# Single replacements in a nanobody against a phage head-tail adaptor

The target was a putative SPP1-family phage head-tail adaptor from Sphingopyxis.

Target sequence: MKPFVLDQKITLQRYTATQDEYGEEVRTWTDLGDERAKKFQGRGDERRQAAREQGTKTATFMMHSNARTRGLLVRDRIVHDGANWDITDVSDGSPQRGFLEATATRVVE

Starting nanobody, numbered sequentially along the chain: DVQLVESGGGLVQPGGSLRLSCAASESIVRRYNMAWYRQGPGEQRELVAVINLAGETEYADSVKGRFTISRDNAKNMVYLLMSNLRPEDTAVYYCNRLKGPPWGQGTQVTVSS

Predicted complex (target, then binder):
């Protein structure tokens, strides 16, 4: 197995949704915990799609597969370097046992 | 190499039940968070149900308590059991990994008296 360095710190977050008195959704974000990750900027079709749509960036975060990371849900996000990354795909990459990859996007202004 | 085939749709009366099936090529079902989406006439595609790698599930509020997503990793199948169907559930239903193109043809569910 090739040596691998998870050199980034990320925080996983989950929201709980409620409605205010006008029926509008209110999201409250809670930390699920920190993970060490390797960040890969853009990958294949998703990177090209994000560039064409403008105003978004795509990255893949490789992290250890554990109870927290395998429990990621559609309402979860990754906080990294002061930015919120919306998860778009989660897989347990076959070639690298014990790792999980989450692909995520963020809006750039 | 992702191929997803949805099936099990049809015409059903309000209050009825259907089970949708999603067959995937290779071991995609066990390696991804999997989801069902639906798209009604003139509407945007919406997320209906999700099952993550740990087997936990989550549902849109509009279907909670009526729909059940499940996964059979050995058969590379994802299912959506729909009960107590309503006319507003009429849509083309799609199976996919979480927020991932490409999309299959889908399976039409029509709830009408």

All structures and binding outcomes here were computed, not measured.

Trial 1. R31N shortened the binder's Arg31, in CDR1, to a neutral amide. The starting design had no reliable placement on the target, so its contacts were unknown. On this prediction, R31N would weaken binding. The variant also lacked a reliable placement and was dropped.

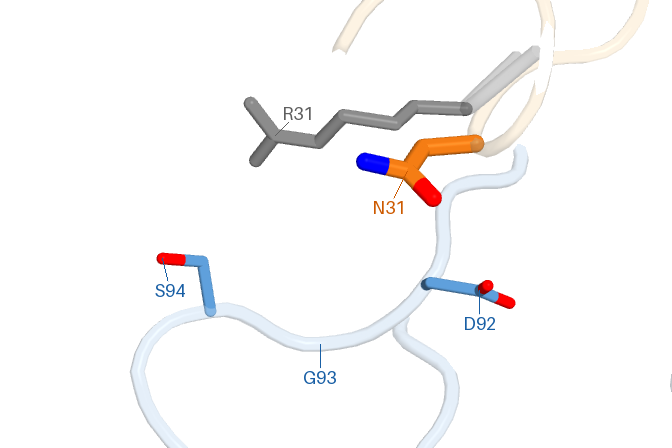
R31N, with the old side chain gray, the new one orange, and target Asp92, Gly93 and Ser94 blue. Only one of the repeated predictions is pictured each time, with dashes for its possible hydrogen bonds; the text counts only contacts that most of the models share.

Trial 2. R97T put a small, branched side chain in place of the binder's Arg97 in CDR3. Predicted binding trailed that of the working design, still the starting sequence. Neither version docked convincingly, so no contact explained the loss.

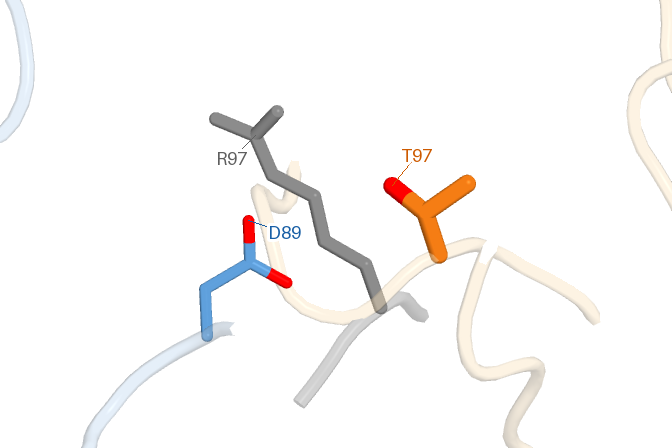
R97T beside target Asp89.

Trial 3. R30N removed the positive charge of the binder's Arg30 in CDR1. Given this replacement, the nanobody was predicted to bind worse. Its position on the target remained uncertain, as did the cause.

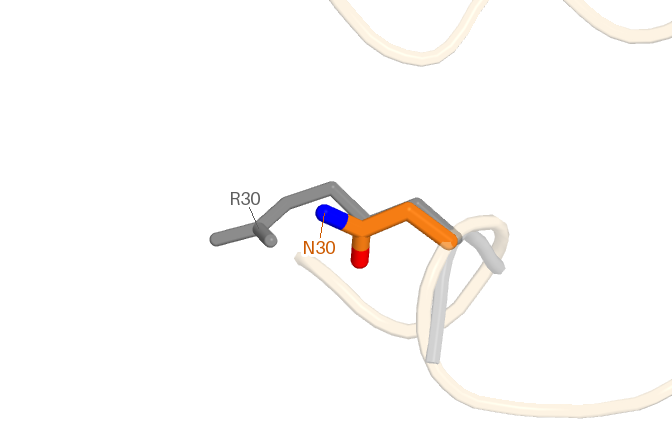
R30N, with no target residue near enough to draw.

Trial 4. L53I exchanged the binder's Leu53, in CDR2, for an isomer that branches nearer the backbone. Relative to the working design, the variant was predicted to bind worse. There was no dependable interface from which to infer why.

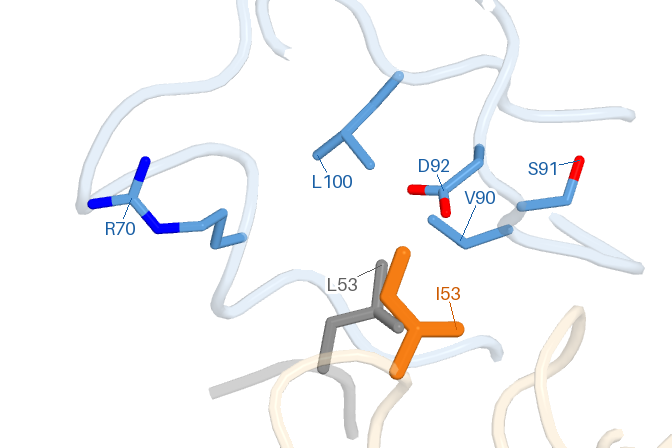
L53I among target Arg70, Val90, Ser91, Asp92 and Leu100.

Trial 5. Y32N traded the aromatic ring of the binder's Tyr32, in CDR1, for a small amide. The replacement compromised modelled affinity. Neither residue could be assigned target partners.

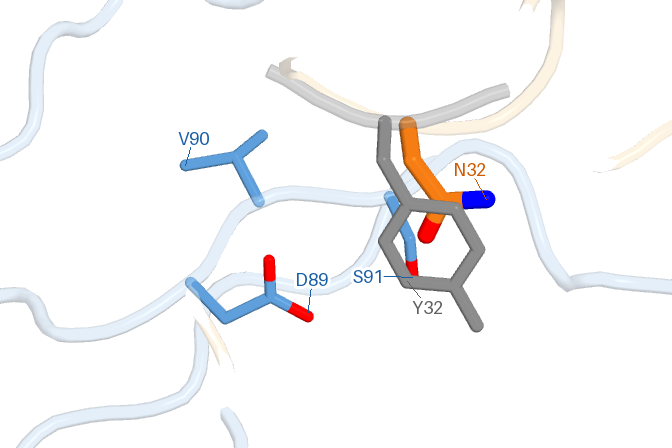
Y32N near target Asp89, Val90 and Ser91.

Trial 6. R31D reversed the charge of the binder's Arg31. The prediction was for weaker binding. No clear binding mode emerged to explain this, and the starting sequence remained the working design.

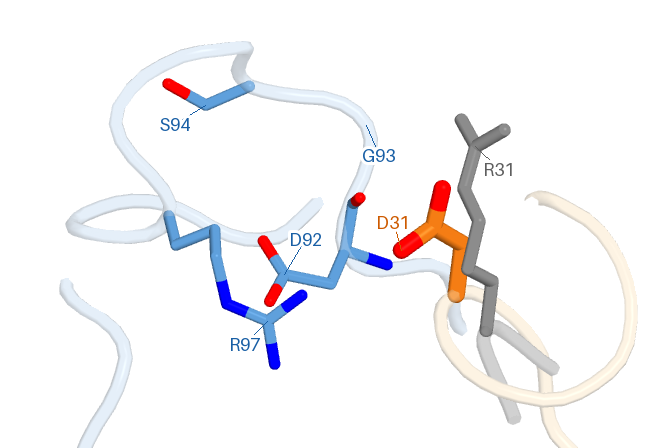
R31D with target Asp92, Gly93, Ser94 and Arg97.

Trial 7. L98N replaced the binder's Leu98, a CDR3 residue with no assignable contacts, with a polar one of similar size. Predicted binding far surpassed that of the working design. The nanobody now took a defined position, with Asn98 against target Val74. That contact alone hardly explained so large a gain; asparagine may have favored a loop shape suited to docking. L98N was carried forward.

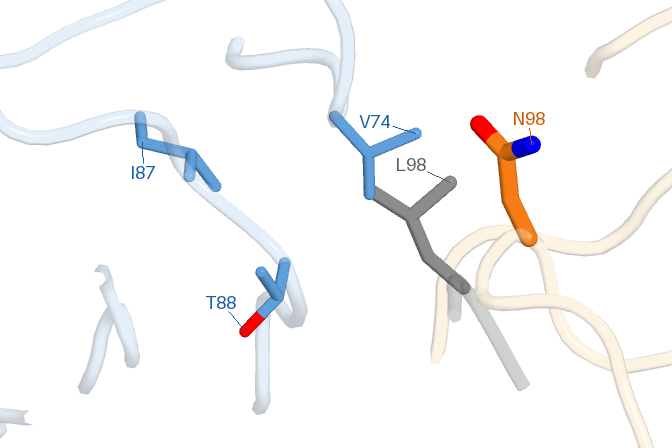
L98N near target Val74, Ile87 and Thr88.

Trial 8. N33L made the binder's position 33, in CDR1, hydrophobic. Asn33 had hydrogen-bonded to the backbone of target Leu72. With this replacement, the nanobody was expected to bind better. Leu33 nestled against target Leu73, Val74 and Val90 and formed a main-chain hydrogen bond with Val90, so covering this nonpolar patch probably outweighed the lost bond. Elsewhere, binder Leu53 met target Val90, binder Lys99 bonded to the target's Val74 backbone, and binder Asn98 shifted from target Val74 to Asp89, which lost its salt bridge with binder Arg97. N33L was kept.

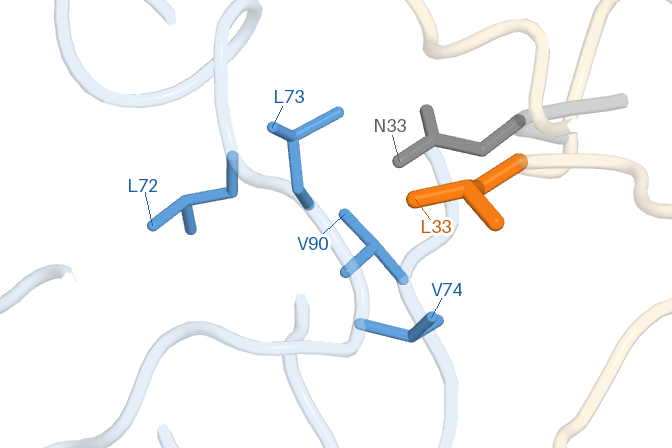
N33L among target Leu72, Leu73, Val74 and Val90.

Trial 9. K99R enlarged the charged tip of the binder's Lys99 in CDR3. On the target, lysine had formed a salt bridge with Asp86, hydrogen-bonded to the backbones of Val74, Ile87 and Thr88, and lain against Val74 and Thr88. Compared with the working design, K99R was predicted to bind worse. Arginine kept the Val74 contacts and the main-chain bond to Thr88 but lost the rest, while binder Arg97 regained its bridge to target Asp89. The broad guanidinium group seemed to fit less well than lysine's compact amine.

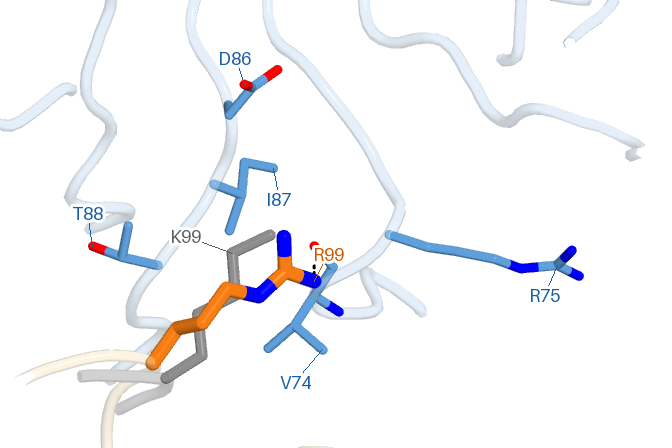
K99R with target Val74, Arg75, Asp86, Ile87 and Thr88.

Trial 10. P102G substituted glycine for the binder's Pro102, a CDR3 residue without a persistent target contact. Computed affinity fell sharply. The variant no longer docked reliably, perhaps because proline had restrained the loop in a useful shape.

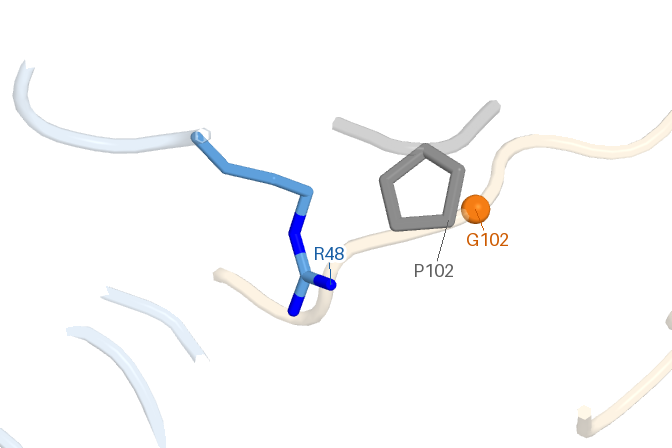
P102G, overlaid on the earlier design's pose, with target Arg48.

Trial 11. L53E put a negative charge at the binder's Leu53, which had rested on target Arg70, Val90, Ser91 and Leu100. On this prediction, binding would be much weaker. The defined binding mode disappeared. Burying a carboxylate against valine and leucine was probably too costly, even with an arginine nearby.

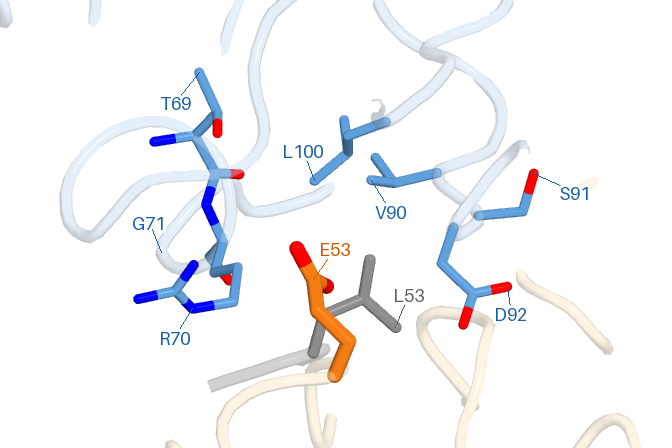
L53E, overlaid on the earlier design's pose, with target residues including Arg70, Val90, Asp92 and Leu100.

Trial 12. E56Y placed an aromatic ring at the binder's Glu56, which had only grazed target Gly71 from CDR2. Modelled binding fell far behind that of the working design. The variant could not be placed with confidence, a loss that glutamate's marginal contact did not explain.

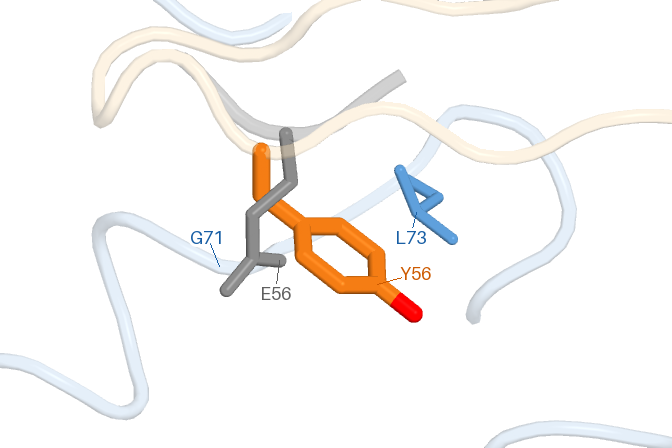
E56Y near target Gly71 and Leu73.

Trial 13. R31H substituted histidine for the binder's Arg31, whose only contact had been a main-chain hydrogen bond with target Asp92. Given R31H, the nanobody was predicted to bind better. His31 kept that bond, added another hydrogen bond to Asp92 and leaned on target Gly93. Binder Leu53 also reached target Asp92, while binder Asn98 left target Asp89. The ring probably offered a useful combination of packing and hydrogen bonding; shortening alone, to asparagine or aspartate, had not helped in the starting sequence. R31H joined the working design.

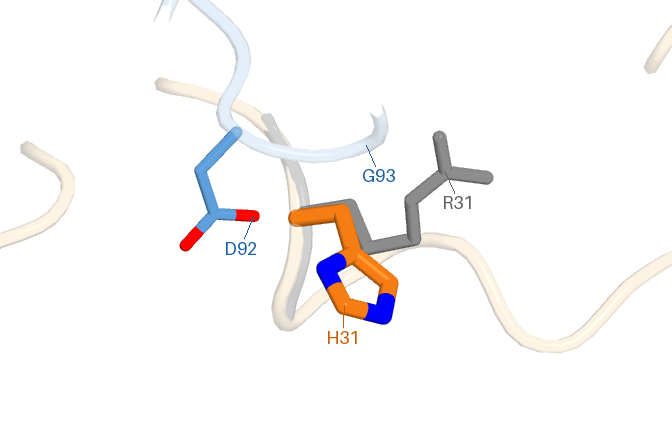
R31H beside target Asp92 and Gly93.

Trial 14. Y32R introduced a positive charge at the binder's Tyr32, which had lain against target Ser91. Relative to the working design, it was predicted to bind far worse. Arg32 kept that contact and gained a salt bridge with target Asp89. However, binder His31 shifted its packing from target Gly93 to Asp92, binder Leu53 lost Asp92, and binder Lys99 lost its bridge to target Asp86. Since asparagine had also fared worse here, the aromatic ring may have helped position its neighbors.

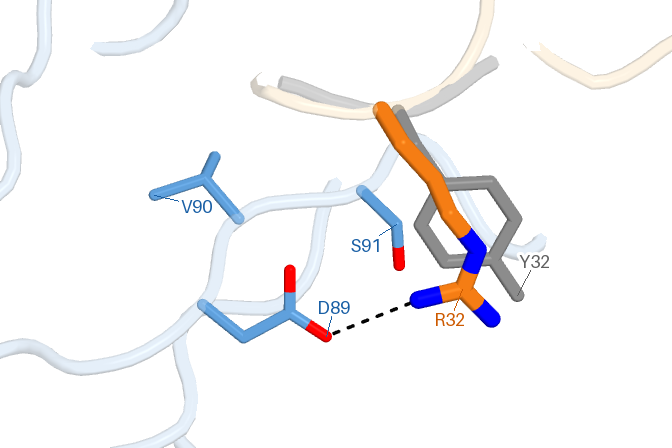
Y32R with target Asp89, Val90 and Ser91.

Trial 15. P102I put a branched hydrophobic residue at the binder's Pro102, which had no lasting target partner. The replacement severely compromised predicted affinity. Ile102 found no steady partner either. Binder Asn98 gained packing and a hydrogen bond with target Asp89, but binder Lys99 let go of target Val74 and Asp86. Together with the glycine result, this suggested that proline's backbone constraint supported CDR3.

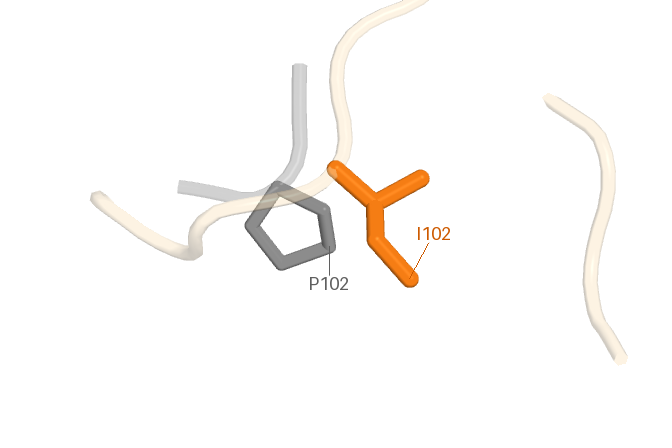
P102I, with no target residue within drawing distance.

Trial 16. G100W added a bulky side chain at the binder's Gly100, a CDR3 residue that had not consistently touched the target. The prediction pointed to much weaker binding. Trp100 reached target Glu46 and Thr58, and binder Asn98 met target Asp89, but binder Lys99 again lost target Val74 and Asp86. Accommodating tryptophan probably distorted the loop at a cost the new packing could not repay.

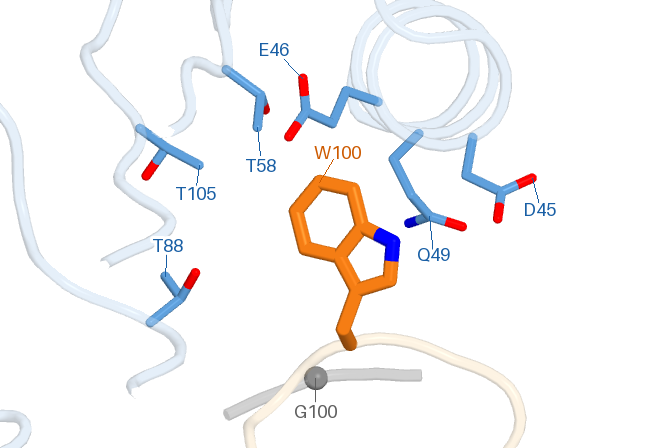
G100W with target residues including Glu46, Thr58 and Thr88.

Trial 17. K99N shortened and neutralized the binder's Lys99, which had engaged target Val74, Asp86, Ile87 and Thr88. Computed binding trailed that of the working design. Asn99 retained only the packing and main-chain bond with Thr88, while binder Asn98 picked up target Asp89. Like arginine, asparagine missed Asp86 and Ile87, suggesting that lysine's shape and charge both mattered.

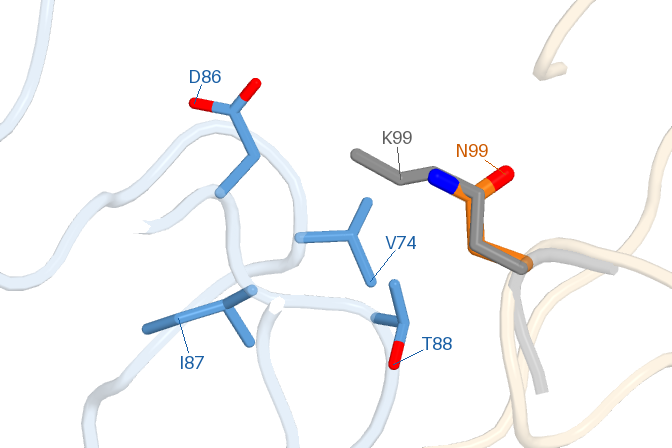
K99N near target Val74, Asp86, Ile87 and Thr88.

Trial 18. L33K placed a charge at the binder's Leu33, which had covered target Leu73, Val74 and Val90. With this replacement, the nanobody was expected to bind far worse. No reliable complex remained, probably because the nonpolar patch could not compensate for stripping water from a charged amine.

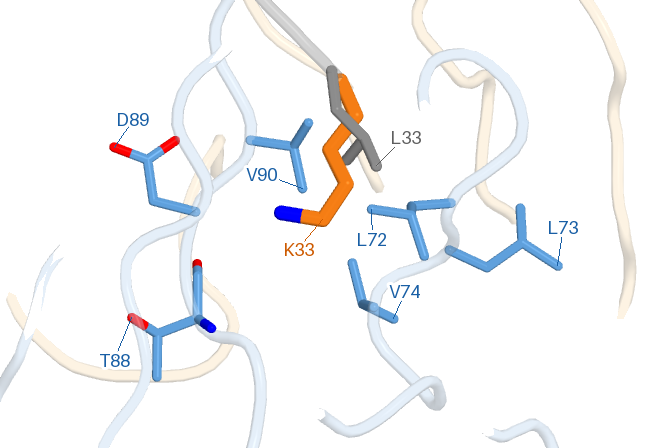
L33K with target residues including Leu73, Val74 and Val90.

The best design was R31H+N33L+L98N, predicted to bind far better than the start and through a confidently modelled interface.

Final sequence: DVQLVESGGGLVQPGGSLRLSCAASESIVRHYLMAWYRQGPGEQRELVAVINLAGETEYADSVKGRFTISRDNAKNMVYLLMSNLRPEDTAVYYCNRNKGPPWGQGTQVTVSS

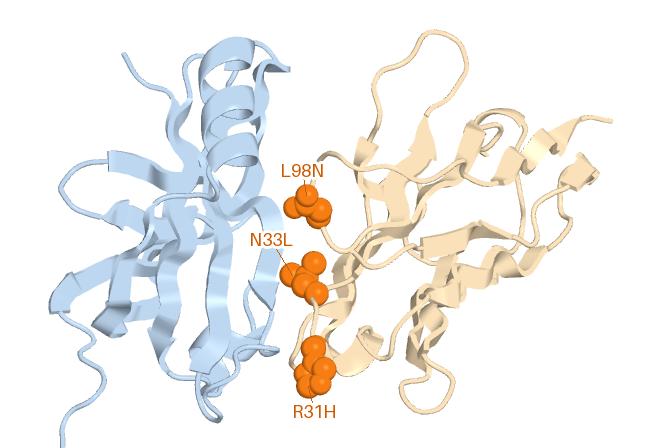
The final complex, with the target pale blue, the binder pale orange and the side chains of R31H+N33L+L98N as orange spheres.

The predictions favored a binder that made main-chain hydrogen bonds along target Thr88, Val90 and Asp92 and covered the neighboring nonpolar surface. That meant leucine at binder position 33, over target Leu73, Val74 and Val90, and leucine at 53, against target Arg70 and Val90. They also favored histidine at binder position 31 to bond with target Asp92, tyrosine at 32 against target Ser91, and lysine at 99 to reach target Asp86 and the nearby backbone. Asparagine was preferred to leucine at binder position 98, although it had no steady contact in the final complex. Binder Leu47, Asn52, Ala54 and Glu58 completed the interface, the last through a salt bridge with target Arg75, but were never varied.

The predictions disfavored lysine at binder position 33 and glutamate at 53, both charges on nonpolar surface, along with the replacements tried at binder Glu56, Gly100 and Pro102, despite their scant contact with the target. New contacts with target Asp89 never made up for changes that broke the salt bridge between binder Lys99 and target Asp86.